User: The target is a gamma-glutamylcyclotransferase family protein from Salinisphaera shabanensis: MHQVFVYGTLRPGGRNHHFMATATHLGAYTTPAAFTLLDTGPYPAALDEGKTALVGDVFTVDDDTFAALDRLEDYPVHYTRRKLATDYGDAWVYLWIAAQDPTWPVIDHGDWCRHMREHSDNS

The starting antibody Fv, numbered sequentially along each chain, is: VH: QVQLKQSGAELMKPGASVKISCKATGYNFILNPVEWVKQRPGHGLEWIGEIAPGVGQTNYNEKFKGKATLTADTSSNTAYMQLSSLTSEDSAVYYCARFVVFPGGRPGHIAIDFWGQGTSVTVSS VL: DIQLTQSPASLSASVGETVTITCRASGNIGGWLAWYQQKQGKSPQLLVYNANNLLDGVPSRFSGSGSGTQYSLKINSLQPEDFGNYYCQHDYGNRVTFGGGTKLELK

A model of the two together, with the target as the first chain:
Amino acid sequence: MHQVFVYGTLRPGGRNHHFMATATHLGAYTTPAAFTLLDTGPYPAALDEGKTALVGDVFTVDDDTFAALDRLEDYPVHYTRRKLATDYGDAWVYLWIAAQDPTWPVIDHGDWCRHMREHSDNS
Amino acid sequence: QVQLKQSGAELMKPGASVKISCKATGYNFILNPVEWVKQRPGHGLEWIGEIAPGVGQTNYNEKFKGKATLTADTSSNTAYMQLSSLTSEDSAVYYCARFVVFPGGRPGHIAIDFWGQGTSVTVSS
Amino acid sequence: DIQLTQSPASLSASVGETVTITCRASGNIGGWLAWYQQKQGKSPQLLVYNANNLLDGVPSRFSGSGSGTQYSLKINSLQPEDFGNYYCQHDYGNRVTFGGGTKLELK
Repeated sequence: MHQVFVYGTLRPGGRNHHFMATATHLGAYTTPAAFTLLDTGPYPAALDEGKTALVGDVFTVDDDTFAALDRLEDYPVHYTRRKLATDYGDAWVYLWIAAQDPTWPVIDHGDWCRHMREHSDNS
Repeated sequence: QVQLKQSGAELMKPGASVKISCKATGYNFILNPVEWVKQRPGHGLEWIGEIAPGVGQTNYNEKFKGKATLTADTSSNTAYMQLSSLTSEDSAVYYCARFVVFPGGRPGHIAIDFWGQGTSVTVSS
Repeated sequence: DIQLTQSPASLSASVGETVTITCRASGNIGGWLAWYQQKQGKSPQLLVYNANNLLDGVPSRFSGSGSGTQYSLKINSLQPEDFGNYYCQHDYGNRVTFGGGTKLELK
């Protein structure tokens, strides 16, 4: 079993939440203000630097689900992962390490799901 | 072997409702979304929406909100689409299909790899 | 919303010819594009995913290419079984979009 912190499309209501079908939702969590959250269009990319707190959720997943998440994130090519302390214990977080597009907007409030709701009517 | 078997053709009156079934075999139904697609002659393929059976989450094309309702029964590995308030515009072939993640490439690398045989719905005027 | 415009809408060609079908997106889709073949009376079948990855079992005479807003499906040395309809498809966040289709007919 692994704990994962998700801040993007894997969150409840997100496009890829189906990957979490056998996972246990531990709860919502907001990280320290230590990241940058970028809008790549179809999904967010968090950088392991900056001043933004990431809004997300913590799940417990089995080995099969964890392997599926690595494939979804194209680990270790586009995303890397590391342990992050949370209120639920240490959890893995996926962090962008591939080339960045300078046109990607910054999501200053750190909440991908809110960002998608606010921008779906204007796209 | 992966299969998506849909219920048979339907002849319906305007104003009625119809429910189409899509039974999945040969893969883990709870882990893979089921997509629904409409095809009218001369109009190509049009995405209706999807359901993630394991979590019960639905996602609809805005055009079909209020028209289509997607459900799933994980005990029988069957997805359903109900169409309400039928009109002649609803006469089409309807497909269920499966999204999967493919190895290698970009994050979120998914596509539809298997399609049901289609269900013809004809709404008489 | 991303719109996908396929061209041409229809195309006549002979066995042995090489053809190219195009799909233009109204915005950058980052290579998240699939191609499907649909023969008359049959369900669509996946040919290409992620713009340029050929599905196992699809003949190597098919190839996909493109980036950004412009994508193509090329069929080298057409065979009799290649005639039918072709659709591009994009999955972008919470929306799936298909192109309008291209009908490939025997000349």

All structures and binding effects here are computed predictions, untested by experiment.

What happens with heavy P33→K + heavy G54→S + light Y92→D?

Model: The variant ranks far worse than the start, our first baseline. Originally, heavy P33 rests on target H18, heavy G54 grazes target A21, and light Y92 covers target G41 and P42. No reliable pose emerges afterward, so the cause is unclear.

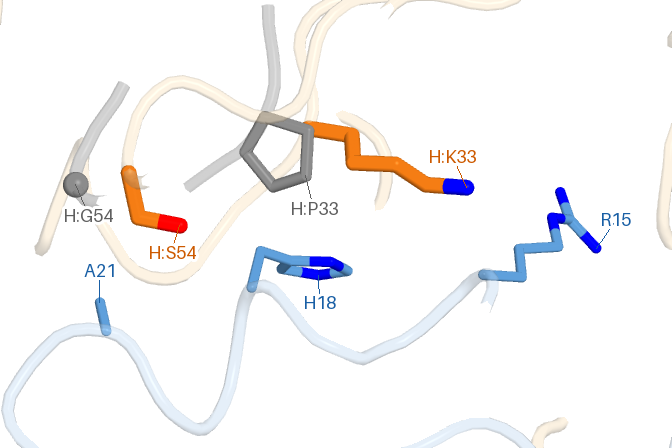
Heavy P33→K + G54→S are shown near target R15, H18 and A21, with old side chains gray, new ones orange and target residues blue. These views use one predicted model apiece and draw its polar contacts as dashes; some don't hold up in repeat predictions, and the text doesn't count them.

User: And heavy G54→M + V101→D?

Model: It underperforms badly in silico, with no dependable pose. Heavy V101 in CDR-H3 normally meets target F19 and L72, a greasy patch where burying a carboxylate is probably costly, though the methionine may contribute.

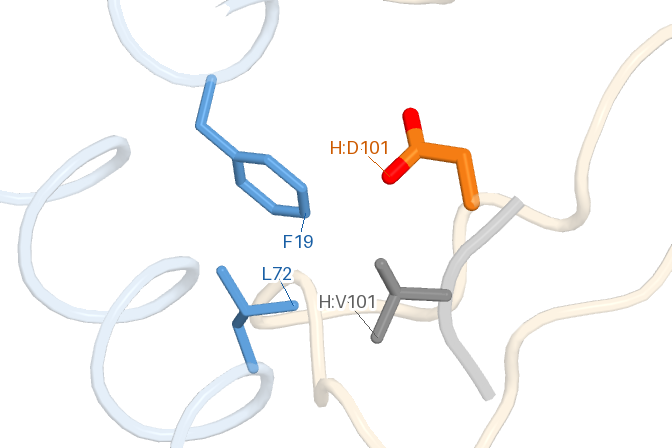
Heavy V101→D is overlaid on the earlier pose beside target F19 and L72.

User: What about heavy L31→F + N32→L?

Model: This ranks better and becomes the baseline. In CDR-H1, heavy L31 only skims target H18, A21 and T22, whereas phenylalanine lies against the latter two and hydrogen-bonds to the histidine through its backbone. Heavy position 32, previously without steady contact, now brushes target H18. Heavy I30 also reaches target A21, and heavy F99 target R15. Fuller packing plausibly explains the pair's gain.

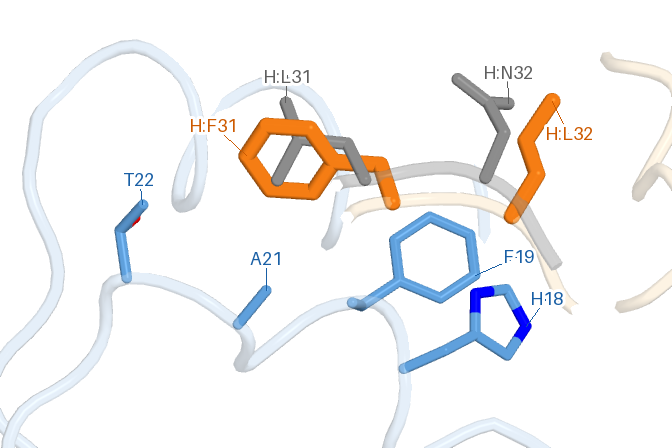
Heavy L31→F + N32→L appear with target H18, F19, A21 and T22.

User: How does heavy F31→L + V55→I + V101→P fare?

Model: It is a far poorer predicted binder and cannot be placed reliably. It removes the new phenylalanine, enlarges heavy V55 beside target H17 and A21, and constrains the backbone near target F19 and L72. Any of these could matter.

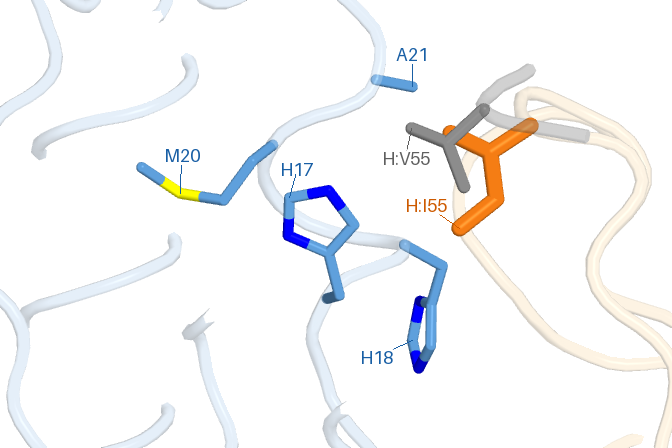
Heavy V55→I appears with target H17, H18, M20 and A21.

User: And heavy F31→Q + G105→P + I110→V?

Model: That ranks worse. Heavy Q31 keeps only a faint touch on target H18, while heavy I30 and A52 lose their packing. Heavy P105 gains a backbone hydrogen bond to target H78, and heavy V110 stays peripheral. The losses around target H18 and A21 seem to outweigh the gains.

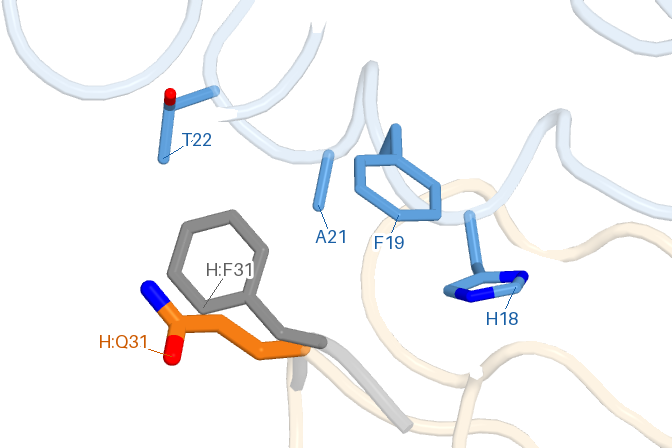
Heavy F31→Q is drawn beside target H18, F19, A21 and T22.

User: What does heavy Q57→S + F99→T do?

Model: It is predicted to be very harmful, leaving no trustworthy pose. In the baseline, heavy Q57 in CDR-H2 hydrogen-bonds to the backbone of target G13 and G14, and heavy F99 leans on target R15. The shorter replacements may fail to reach.

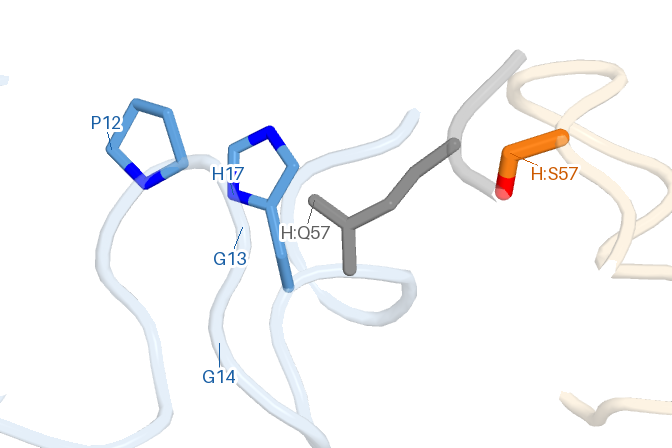
Heavy Q57→S is shown with target P12, G13, G14 and H17.

User: How about heavy P33→N + P107→S + I110→F?

Model: This ranks far worse, and the pose shifts. Heavy P107 nestles among target Y43, E73, D74, H78 and Y79; of these, serine keeps only Y43, while taking over heavy G108's backbone bond to target L72. Heavy N33 still meets target H18, and heavy F110 engages target R15 and N16. Losing the proline's broad contact is one plausible cause.

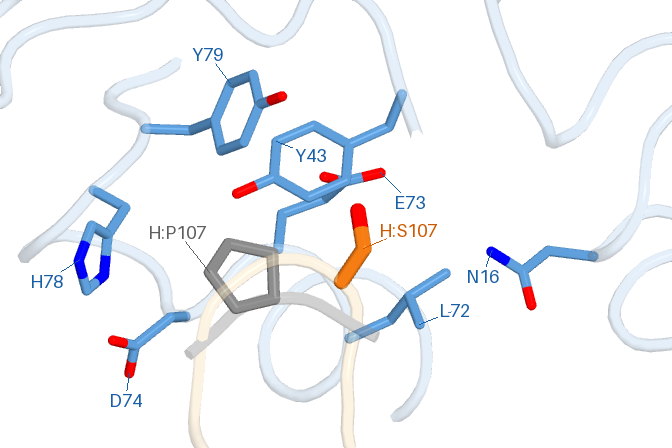
Heavy P107→S appears among target Y43, L72, E73, H78 and Y79.

User: And light Y92→D + N94→K?

Model: The pair is predicted to be harmless, ranking about level, and the baseline stays. Light position 92 loosens its hold on target G41 and P42, while light position 94 trades target R15 for M116 and S120. Either the tyrosine is dispensable or the new contacts compensate.

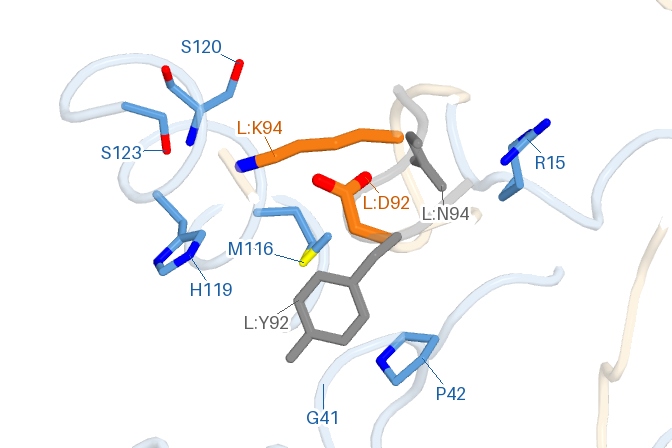
Light Y92→D + N94→K appear with target R15, G41, P42, M116 and S120.

User: What comes of heavy F31→W + P107→G?

Model: It underperforms in silico. Heavy W31 keeps the backbone bond to target H18 but moves from target A21 and T22 to F19. Heavy G107 merely skims target N16 and L72, suggesting that the proline's packing and rigidity are missed.

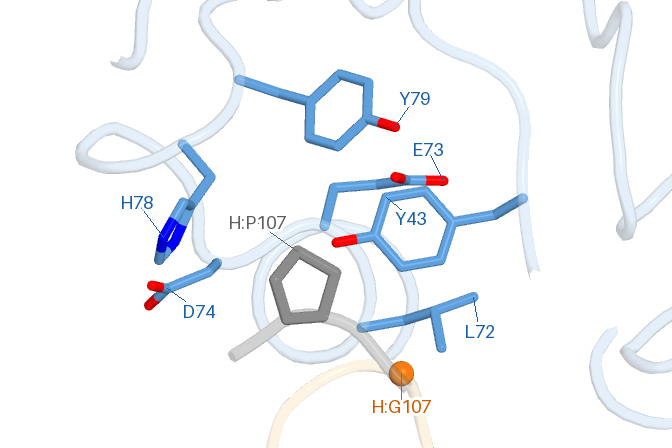
Heavy P107→G is drawn with target Y43, L72, E73, H78 and Y79.

User: And heavy P107→R + G108→H?

Model: This is a poorer predicted binder. Heavy H108 still hydrogen-bonds to target L72's backbone and adds contact with target Y43, but heavy R107 finds no stable partner. Vacating the proline's niche probably costs more than histidine adds.

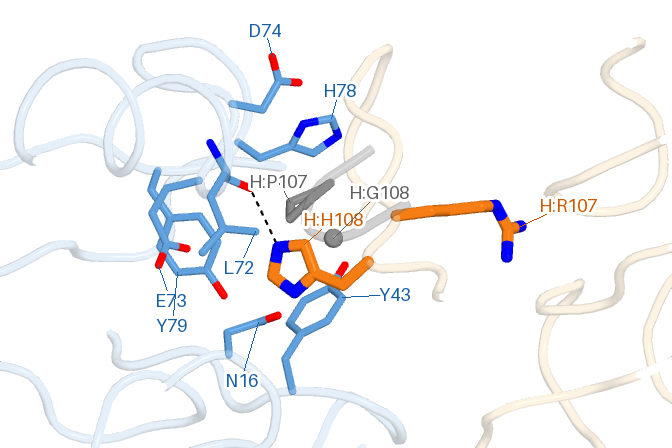
Heavy P107→R + G108→H appear near target Y43, L72, H78 and Y79.

User: What about heavy Q57→R + light G93→L?

Model: It ranks far worse, without a credible pose. Arginine may be unable to reproduce glutamine's bonds to target G13 and G14, and leucine adds bulk where light G93 just brushes target M116.

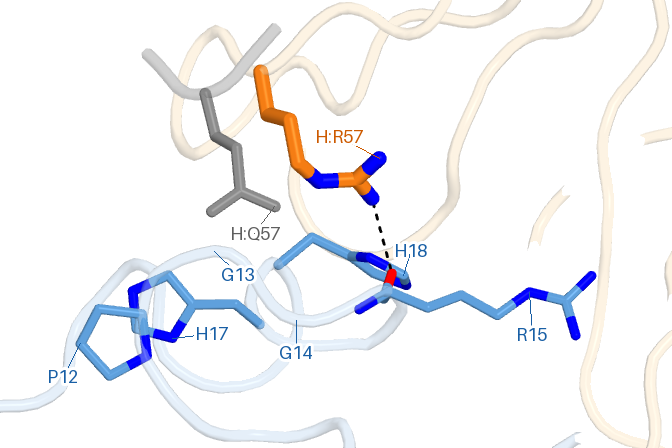
Heavy Q57→R is shown beside target G13, G14, R15 and H17.

User: How does a round with heavy A52→R + G105→H go?

Model: The variant underperforms severely in silico, and its placement is uncertain. Small heavy A52 sits against target H18, where arginine may not fit. Heavy G105 only grazes target D74 and H78, though replacing it could alter the loop.

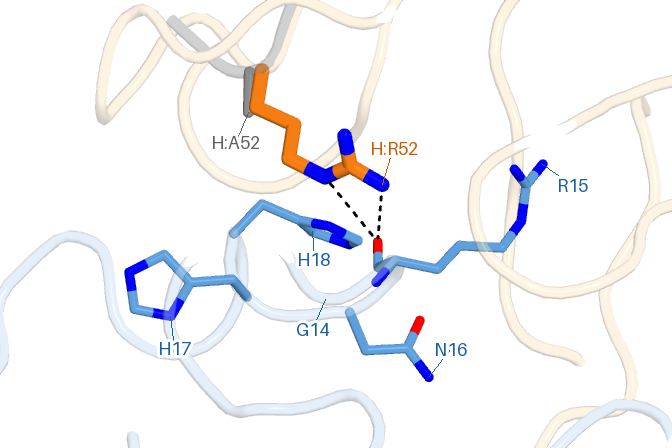
Heavy A52→R appears alongside target residues G14 through H18.

User: And heavy G104→N + R106→P + I110→R?

Model: This outperforms the baseline in silico and replaces it. Neither heavy N104 nor P106 contacts the target steadily, and heavy R110 puts a positive charge near target R15, normally a repulsive arrangement. Target R15 gains packing from light W32 and a backbone hydrogen bond from light D91, but loses its heavy E50 salt bridge and heavy F99 contact. Heavy G108's bond to target L72 also goes. These contacts do not clearly explain the gain.

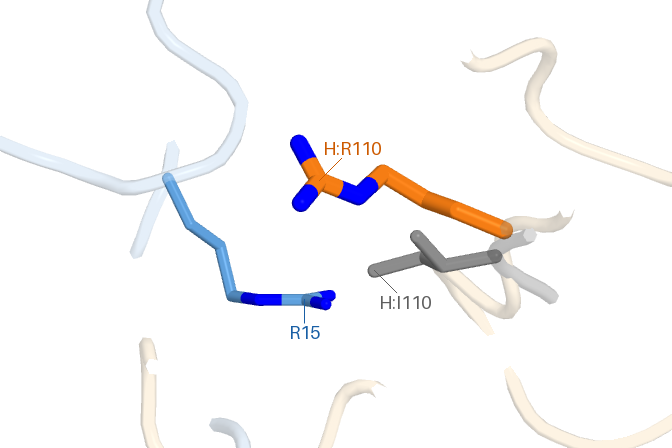
Heavy I110→R is drawn beside target R15.

User: What happens with heavy L32→W + V55→I?

Model: It ranks far worse. Heavy W32 now presses against target H18 and F19, and heavy I55 extends beyond target H17 to H18 and A21. Meanwhile, heavy I30, A52 and V101 lose their contacts with that stretch, suggesting that the larger residues crowd out their neighbors.

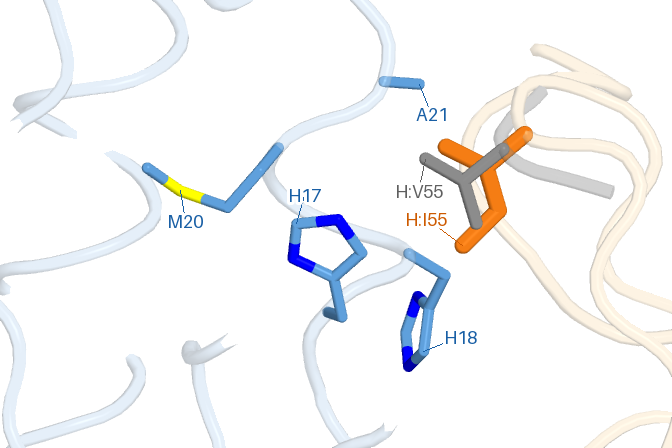
Heavy V55→I is shown near target H17, H18, M20 and A21.

User: And heavy Q57→N + heavy P107→K + light W32→Q?

Model: The combination is predicted to be harmful. Heavy K107 forms a salt bridge with target E73, but the shorter heavy N57 loses the bonds to target G13 and G14. Light Q32 retains target P42 while giving up R15 and Y43. The new charge pair apparently cannot cover those losses.

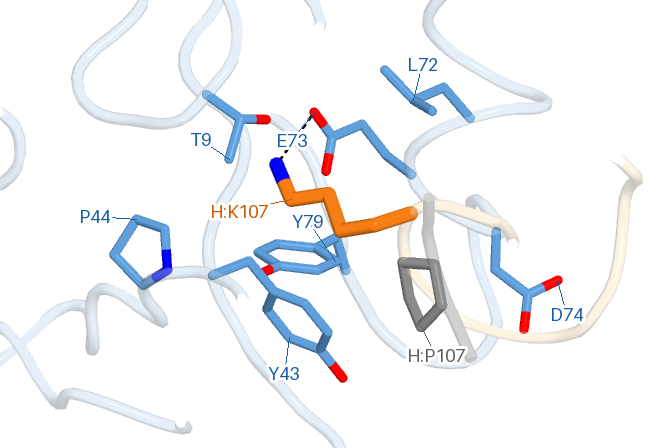
Heavy P107→K appears with target Y43, L72, E73 and Y79.

User: How about heavy A52→L + V101→S?

Model: It is a much poorer predicted binder. Heavy L52 touches target H17 as well as H18, and heavy S101 still meets target F19, but heavy F31 loses its backbone bond to target H18. Crowding or weaker hydrophobic contact may contribute, though the contacts hardly explain so large a drop.

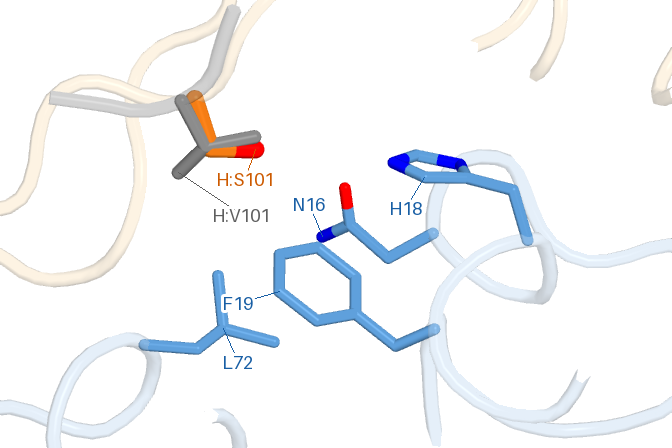
Heavy V101→S is drawn with target N16, H18, F19 and L72.

User: Which design ranks best overall, and what does this target want?

Model: The best carries heavy L31→F + N32→L + G104→N + R106→P + I110→R and ranks far better than the start: VH: QVQLKQSGAELMKPGASVKISCKATGYNFIFLPVEWVKQRPGHGLEWIGEIAPGVGQTNYNEKFKGKATLTADTSSNTAYMQLSSLTSEDSAVYYCARFVVFPNGPPGHRAIDFWGQGTSVTVSS VL: DIQLTQSPASLSASVGETVTITCRASGNIGGWLAWYQQKQGKSPQLLVYNANNLLDGVPSRFSGSGSGTQYSLKINSLQPEDFGNYYCQHDYGNRVTFGGGTKLELK

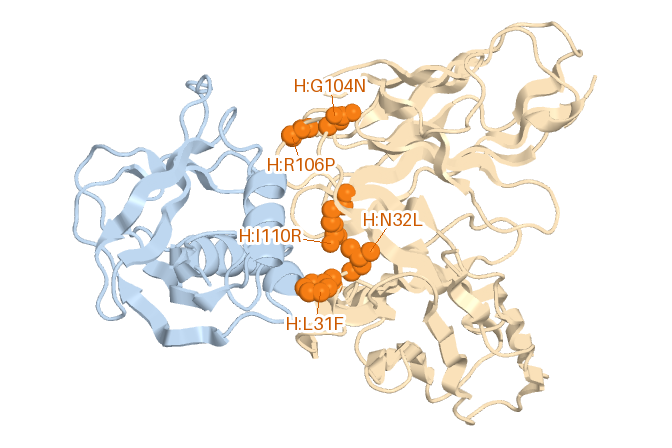
The final complex shows the target in pale blue, the binder in pale orange and side chains differing from the start as orange spheres.

The predictions favor closely fitted nonpolar residues along target H17 to T22: phenylalanine at heavy 31, supported by heavy I30 and compact P33, A52, V55 and V101. They also favor heavy Q57, whose amide reaches the backbone of target G13 and G14, and heavy P107 against the rings of target Y43, H78 and Y79. Acidic light D91 and aromatic light W32 attend to target R15, while light 92 and 94 appear more tolerant.

They disfavor extra bulk at heavy 52 and 55, polar residues at heavy 101, and replacing heavy Q57 or P107, even when new contacts appear. Because every round combines changes, these preferences for individual positions remain inferences.